Designing a nanobody against ATP synthase subunit epsilon

The target is the epsilon subunit of the F0F1 ATP synthase from Aeriscardovia sp., and the binder is a 114-residue nanobody.

Target sequence: MAAKTFDVTVASREKPLWQGKASQVQVPALGGGLAFLPGHASSFVLLSKGDLKINGEKDLAFSIEGGFASFEKNQMVIAVDSGEEEELKPKKA

Starting nanobody: QVQLVESGGGLVQAEGSLRLSCLVSGDISLLLLMGWYRQAPGKQREFVARILFDYLTKYADSVRGRFTISKDNSKKTLYLQMGSLQPEDTAVYYCRLITPLGYWGQGTQVTVSS

Structure prediction before any mutation:
């Protein structure tokens, strides 16, 4: 149980949006939200419009218009039709 | 409906080069994530390189700097340019289209002799 993170690449057709390591990624999968953790089984899922949330050394979120995600051997590729990084709210509000 | 056919393998001496090709037939409008994998005798199939869309590449650490993946949509062909080949690169190389259906080619043998 050594792995605590997995590699993540987020990209649109025109440009990369983010690349780094995460401890959890939540995607707006068709049929409902889905979370990926280190060691997750190989999966390919289609994405709807919604929020993509990444937790790790830093927390990030993207508003996306759809796409797909591929997870394989602790490496995740998230290809989006379009997406913008969201401004995360401060913890204290 | 999609077929992948690899070619370009062969016998080459250490430090040599080869270019593998993967010809795609069928409807390729959804060929967004493609890659190369390899399997040496007695080992599990391992990742070599992938390309997302037409620009975003990733390589296994063991081949970074020596191999280059590219794609030519007009020729419906995925390429792997392999340089500075070493005996440990000996394997069957497979082209893959990464989709829920999981298309693979039949493989092409690369043998690197010292």
């Amino acid at each position: 149980m050594a792995a605590k993170t997995f590699d993540v690449t987020v990209a649109s057709r025109e440009k990369p949006l983010w690349q780094g390591k995460a401890s959890q990624v939540q995607v707006p999968a068709l049929g409902g939200g889905l979370a990926f953790l280190p060691g997750h089984a190989s999966s390919f899922v289609l994405l709807s419009k919604g929020d993509l949330k990444i937790n790790g050394e830093k927390d990030l979120a993207f508003s996306i218009e759809g796409g797909f995600a591929s997870f394989e051997k602790n490496q995740m590729v998230i290809a989006v039709d379009s997406g913008e990084e969201e401004e995360l709210k401060p913890k204290k509000a | 409906q999609v077929q992948l056919v690899e070619s370009g393998g062969g016998l080459v001496q250490a430090e040599g080069s080869l270019r593998l090709s993967c010809l795609v037939s069928g409807d390729i409008s959804l060929l967004l994530l493609m890659g190369w994998y390899r399997q040496a005798p007695g080992k599990q199939r391992e990742f070599v390189a992938r390309i997302l869309f037409d620009y975003l590449t990733k390589y296994a650490d063991s081949v970074r700097g020596r191999f280059t993946i590219s794609k030519d949509n007009s020729k419906k062909t995925l390429y792997l340019q392999m340089g500075s080949l070493q005996p440990e690169d000996t394997a069957v190389y497979y082209c893959r289209l990464i989709t829920p259906l999981g298309y693979w080619g039949q493989g092409t043998q690369v043998t690197v002799s010292s």

The site spans several target strands and adjoining loops, including the stretch from Thr9 to Pro16 and residues Phe44, Phe68, Glu72 and Val77. Numbering is sequential along each chain, with no antibody scheme. All structures and effects described here are computed, not measured. Every mutation is in the binder, and each mutant is compared with the working design, the best so far.

1. Consider F53Y, Y55M and T99Q. In CDR2, Phe53 lies against target Ala11, Ser12, Arg13 and Ala79, while Tyr55 covers Arg13 through Pro16 and hydrogen-bonds to the backbone of Ser12 and Lys15. Thr99 in CDR3 grazes target Phe44. Do the mutations raise, lower or preserve predicted binding? They lower it sharply, and no reliable complex emerges. Methionine cannot replace the tyrosine's hydrogen bonds, which may contribute.

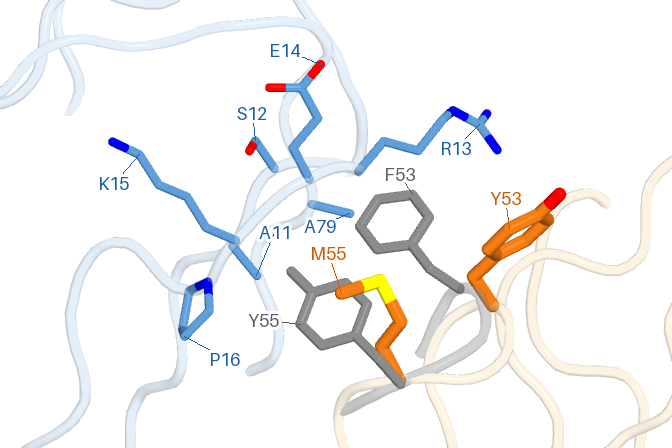
Y55M and F53Y overlaid on the earlier pose near target Ala11 through Pro16, with old side chains gray, new ones orange and target residues blue. Here and below, any dashes link polar atoms that lie close in one sampled model; only those that persist from model to model count as bonds in the text.

2. Leu52 in CDR2 contacts target Val77 and Ala79, and Ile98 in CDR3 brushes Phe44 and Ser70. Is predicted binding diminished in the L52K, I98M mutant? Yes, greatly. The binder cannot be placed with confidence. A lysine charge probably suits that nonpolar patch poorly, though I98M may share the blame.

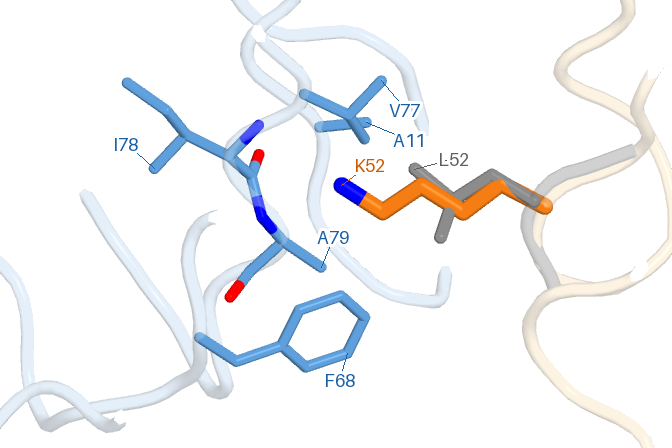
L52K overlaid on the earlier pose, with target Phe68, Val77 and Ala79.

3. F53I replaces the ring beside target Ala11 through Arg13, and I98L alters the light contact with Phe44. Is this mutant modelled as tighter or looser? Much looser, with no dependable pose. Both mutations keep their positions hydrophobic, so shape seems to matter at one or both.

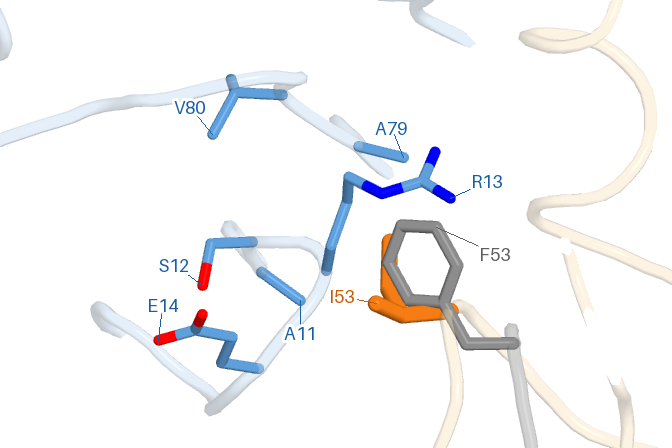
F53I beside target Ala11, Ser12, Arg13 and Ala79.

4. Arg50 in CDR2 only skims target Thr9 and Val77, next to the patch under Leu52. Does the R50K, L52M mutant show enhanced predicted affinity? No, it is far weaker, and its placement is uncertain. Charge and hydrophobicity are conserved, and the original contacts do not explain so large a loss.

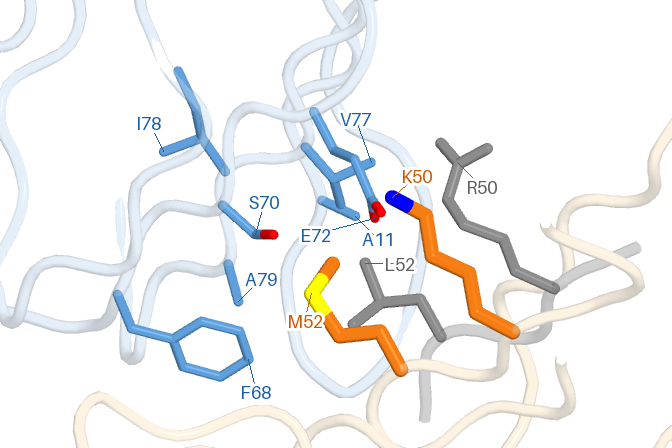
L52M and R50K near target Phe68, Glu72 and Val77.

5. Take L52Y, at the contact with target Val77 and Ala79, with Y55I, at the backbone bonds to Ser12 and Lys15. What happens to predicted binding? It falls steeply, leaving no credible complex. Tyrosine may crowd position 52, and isoleucine offers neither ring nor hydroxyl at 55.

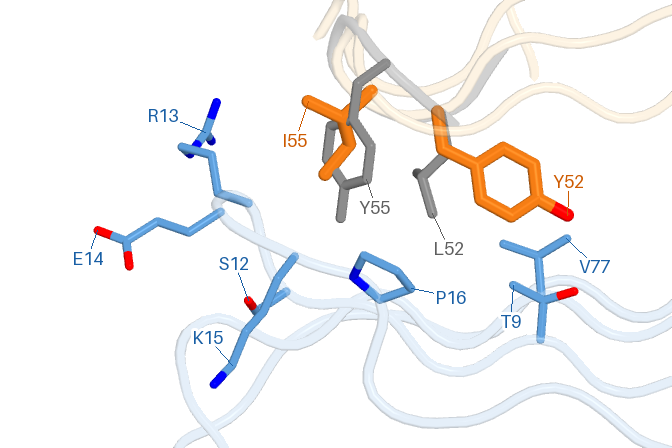
Y55I and L52Y overlaid on the earlier pose, with target Ser12 through Pro16 and Val77.

6. Leu33 in CDR1 rests on target Phe68, and Tyr55 bonds to the target backbone through its hydroxyl. Do L33I and Y55F diminish predicted binding? Yes, severely, and the pose is unresolved. Phenylalanine keeps the ring, which suggests that the hydroxyl matters, although L33I could also be responsible.

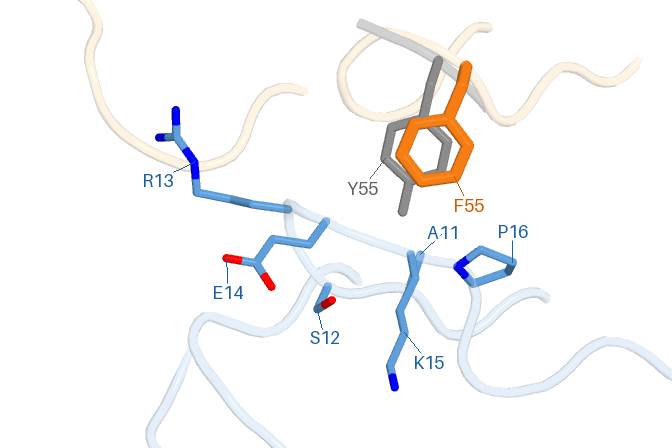
Y55F beside target Ser12, Lys15 and Pro16.

7. Leu56 in CDR2 contacts target Thr9, and Pro100 in CDR3 contacts Phe44. Is the L56H, P100R mutant expected to bind more tightly or more loosely? More tightly, and it becomes the working design. His56 keeps the Thr9 contact, while Arg100 reaches both Phe44 and Leu46. A longer, more flexible residue at 100 may help, but neither mutation is tested alone.

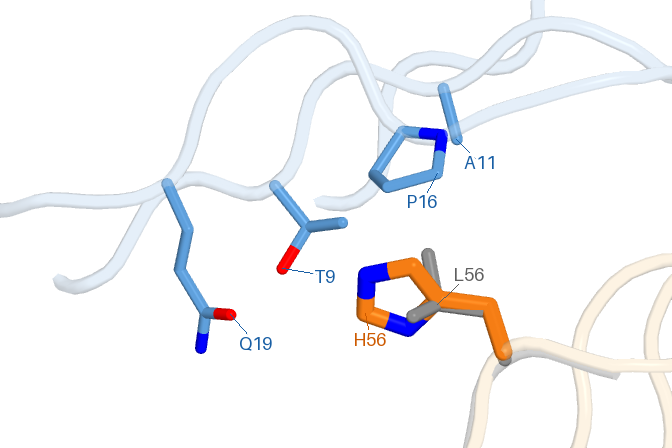
L56H with target Thr9, Ala11, Pro16 and Gln19.

8. L52I changes the branching against target Val77 and Ala79, and R100E reverses the charge beside Phe44 and Leu46. Is predicted affinity enhanced? Yes, and both mutations are carried forward. Ile52 contacts Ala11 and Val77, Glu100 retains only Phe44, and His56 gains Ala11 and Pro16. Binder Tyr37 loses its hydrogen bond to target Glu72. A closer CDR2 fit may outweigh the losses, and position 100 apparently needs no positive charge.

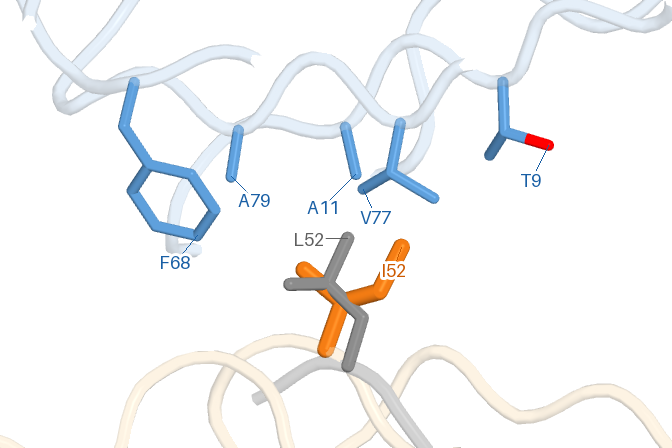
L52I among target Ala11, Val77 and Ala79.

9. Arg50 now hydrogen-bonds to target Thr9 and leans on Val77, while Glu100 meets Phe44. Do R50Q and E100R raise, lower or preserve predicted binding? They lower it greatly. Arg100 still contacts Phe44, but Gln50 loses the bond and scarcely reaches Val77, making the shorter side chain a plausible contributor.

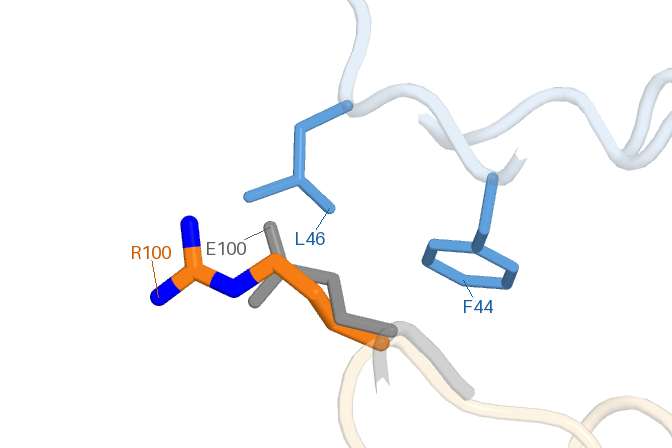
E100R near target Phe44 and Leu46.

10. Binder Lys58 hydrogen-bonds to target Gln75, and Arg50 to Thr9. Is predicted binding diminished in the R50Q, K58Q mutant? Yes. Gln58 contacts Thr9 and bonds to it and Gln19, but Gln50 just grazes Val77, and His56 loses Thr9, Ala11 and Pro16. The new bonds seem not to compensate for the looser CDR2 packing.

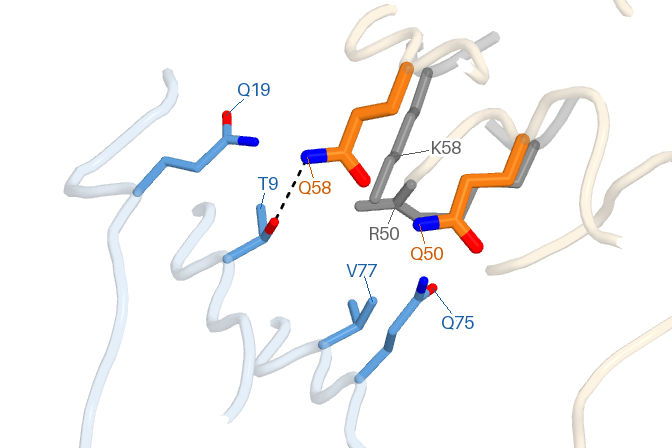
K58Q and R50Q with target Thr9, Gln19, Gln75 and Val77.

11. Leu32 in CDR1 sits against target Phe68, and Phe53 now touches Val80 as well as its original partners. Is the L32Y, F53M mutant predicted to be tighter or looser? Far looser, with no trustworthy placement. Tyrosine may be too bulky at 32, or methionine a poor substitute for the flat ring at 53.

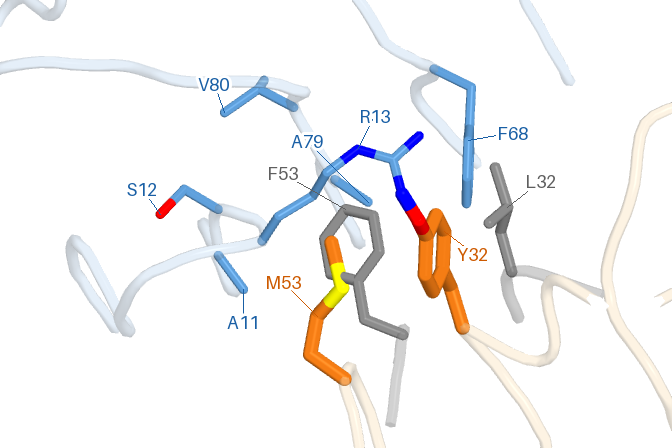
F53M and L32Y near target Arg13, Phe68, Ala79 and Val80.

12. Ile98 now rests against target Phe44, which Thr99 brushes. Do I98Q and T99E enhance predicted affinity? No, they reduce it greatly. Gln98 exchanges Phe44 for hydrogen bonds to Ser70 and Glu72, while Glu99 stays marginal. The bonds may not repay the lost hydrophobic contact, and the added charge could also cost something.

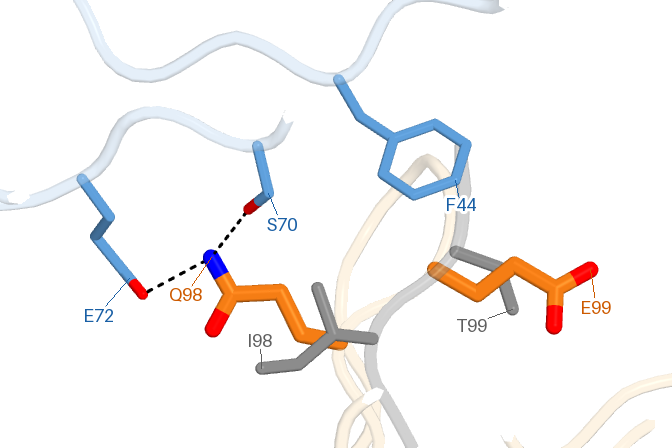
I98Q and T99E with target Phe44, Ser70 and Glu72.

13. Consider F53T, K58S and R96K. They alter the ring beside target Ala11 through Arg13, the bond to Gln75 and the CDR3 salt bridge to Glu72. Where does predicted binding go? Far down, and no convincing complex forms. All three side chains shrink, so several contacts may fail together.

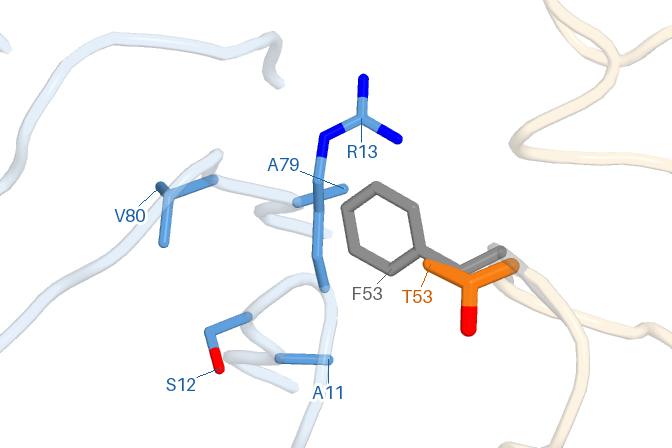
F53T overlaid on the earlier pose, with target Ala11, Arg13, Ala79 and Val80.

14. L32I changes the contact with target Phe68, R50Q those with Thr9 and Val77, and E100R that with Phe44. Is predicted binding diminished? No, it is about the same, and the working design stays. Ile32 and Arg100 keep their partners, Gln50 makes little contact, and His56 loses Ala11 and Pro16. Only L32I separates this mutant from mutant 9, so it offsets a large predicted loss. Isoleucine may fit Phe68 better, though the contacts do not show why.

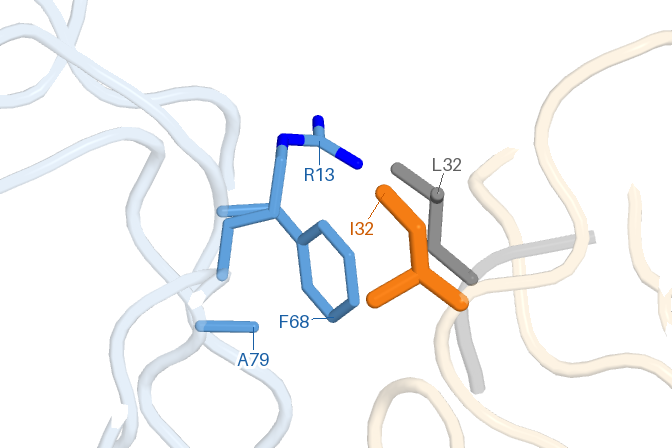
L32I beside target Arg13, Phe68 and Ala79.

15. Leu32 contacts target Phe68, His56 lies against Thr9, Ala11 and Pro16, and Lys58 bonds to Gln75. Is the L32I, H56L, K58Q mutant modelled as tighter or looser? Tighter, and it becomes the working design. Ile32 keeps Phe68, and Leu56 touches its neighbours only lightly. Gln58 bonds to Thr9, while Arg50 takes over Gln75. Mutant 14 suggests that Ile32 helps, and the exchange of bonding partners may too.

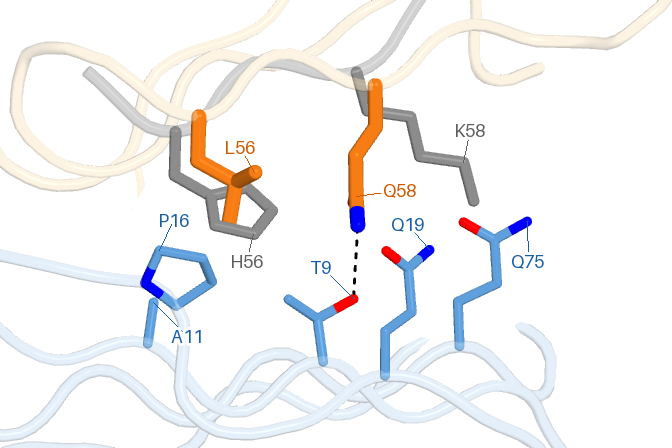
H56L and K58Q with target Thr9, Ala11, Pro16 and Gln75.

16. Tyr55 bonds to the backbone of target Ser12 and Lys15 and covers Glu14 through Pro16, while Thr99 skims Phe44. Does the Y55N, T99N mutant show enhanced predicted affinity? No, it is diminished. Asn55 bonds to the backbone of Ser12, Arg13 and Glu14 but lacks the ring's packing. Asn99 remains peripheral, and Leu56 settles against Pro16. The pose survives, unlike those with Met, Ile or Phe at 55, suggesting that hydrogen bonds anchor this position and the ring adds to them.

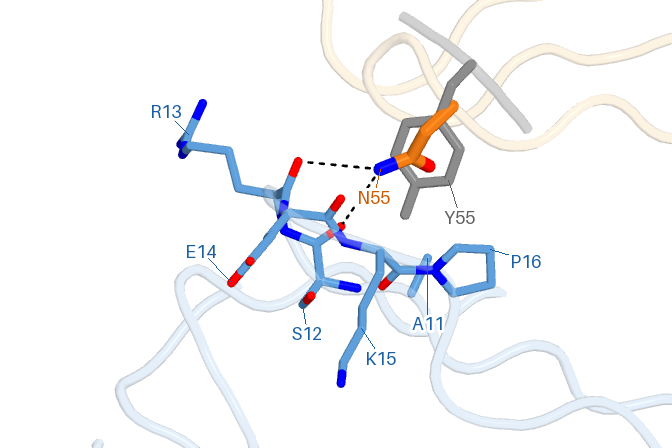
Y55N beside target Ser12 through Pro16.

Mutant 15 is the best design overall, with a confidently modelled interface and far better predicted binding than the start. Its net mutations are L32I, L52I, K58Q and P100E.

Final sequence: QVQLVESGGGLVQAEGSLRLSCLVSGDISLLILMGWYRQAPGKQREFVARIIFDYLTQYADSVRGRFTISKDNSKKTLYLQMGSLQPEDTAVYYCRLITELGYWGQGTQVTVSS

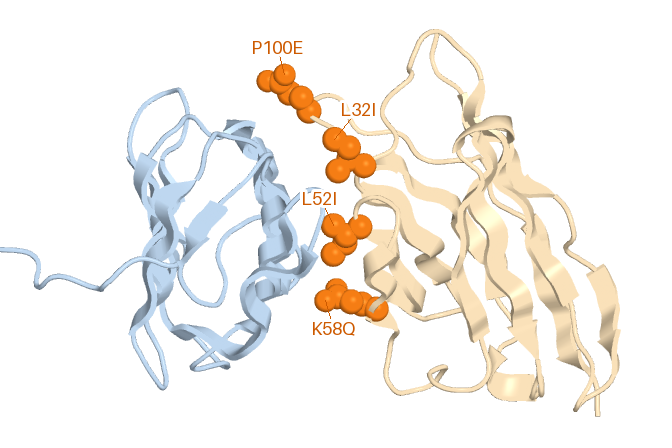
The final complex, with the target pale blue, the binder pale orange and side chains that differ from the start as orange spheres.

The predictions favor a hydrophobic centre, with binder Ile32 and Leu33 on target Phe68, Leu33 and Ile52 on Val77, and Ile98 on Phe44. In CDR2 they favor Phe53 against target Ala11 through Arg13 and Ala79, and Tyr55, which supplies both a ring and backbone hydrogen bonds. Around these, binder Arg50 bonds to target Gln75, Gln58 to Thr9 and the Arg45 backbone to Lys73, while Arg96 forms a salt bridge with Glu72. Positions 56 and 100 appear more tolerant.

Because mutations come in groups, the cautions are inferences. The predictions argue against replacing Phe53 or Tyr55, shortening Arg50, adding bulk at 32, adding bulk or charge at 52, and trading the hydrophobic contact at 98 for hydrogen bonds.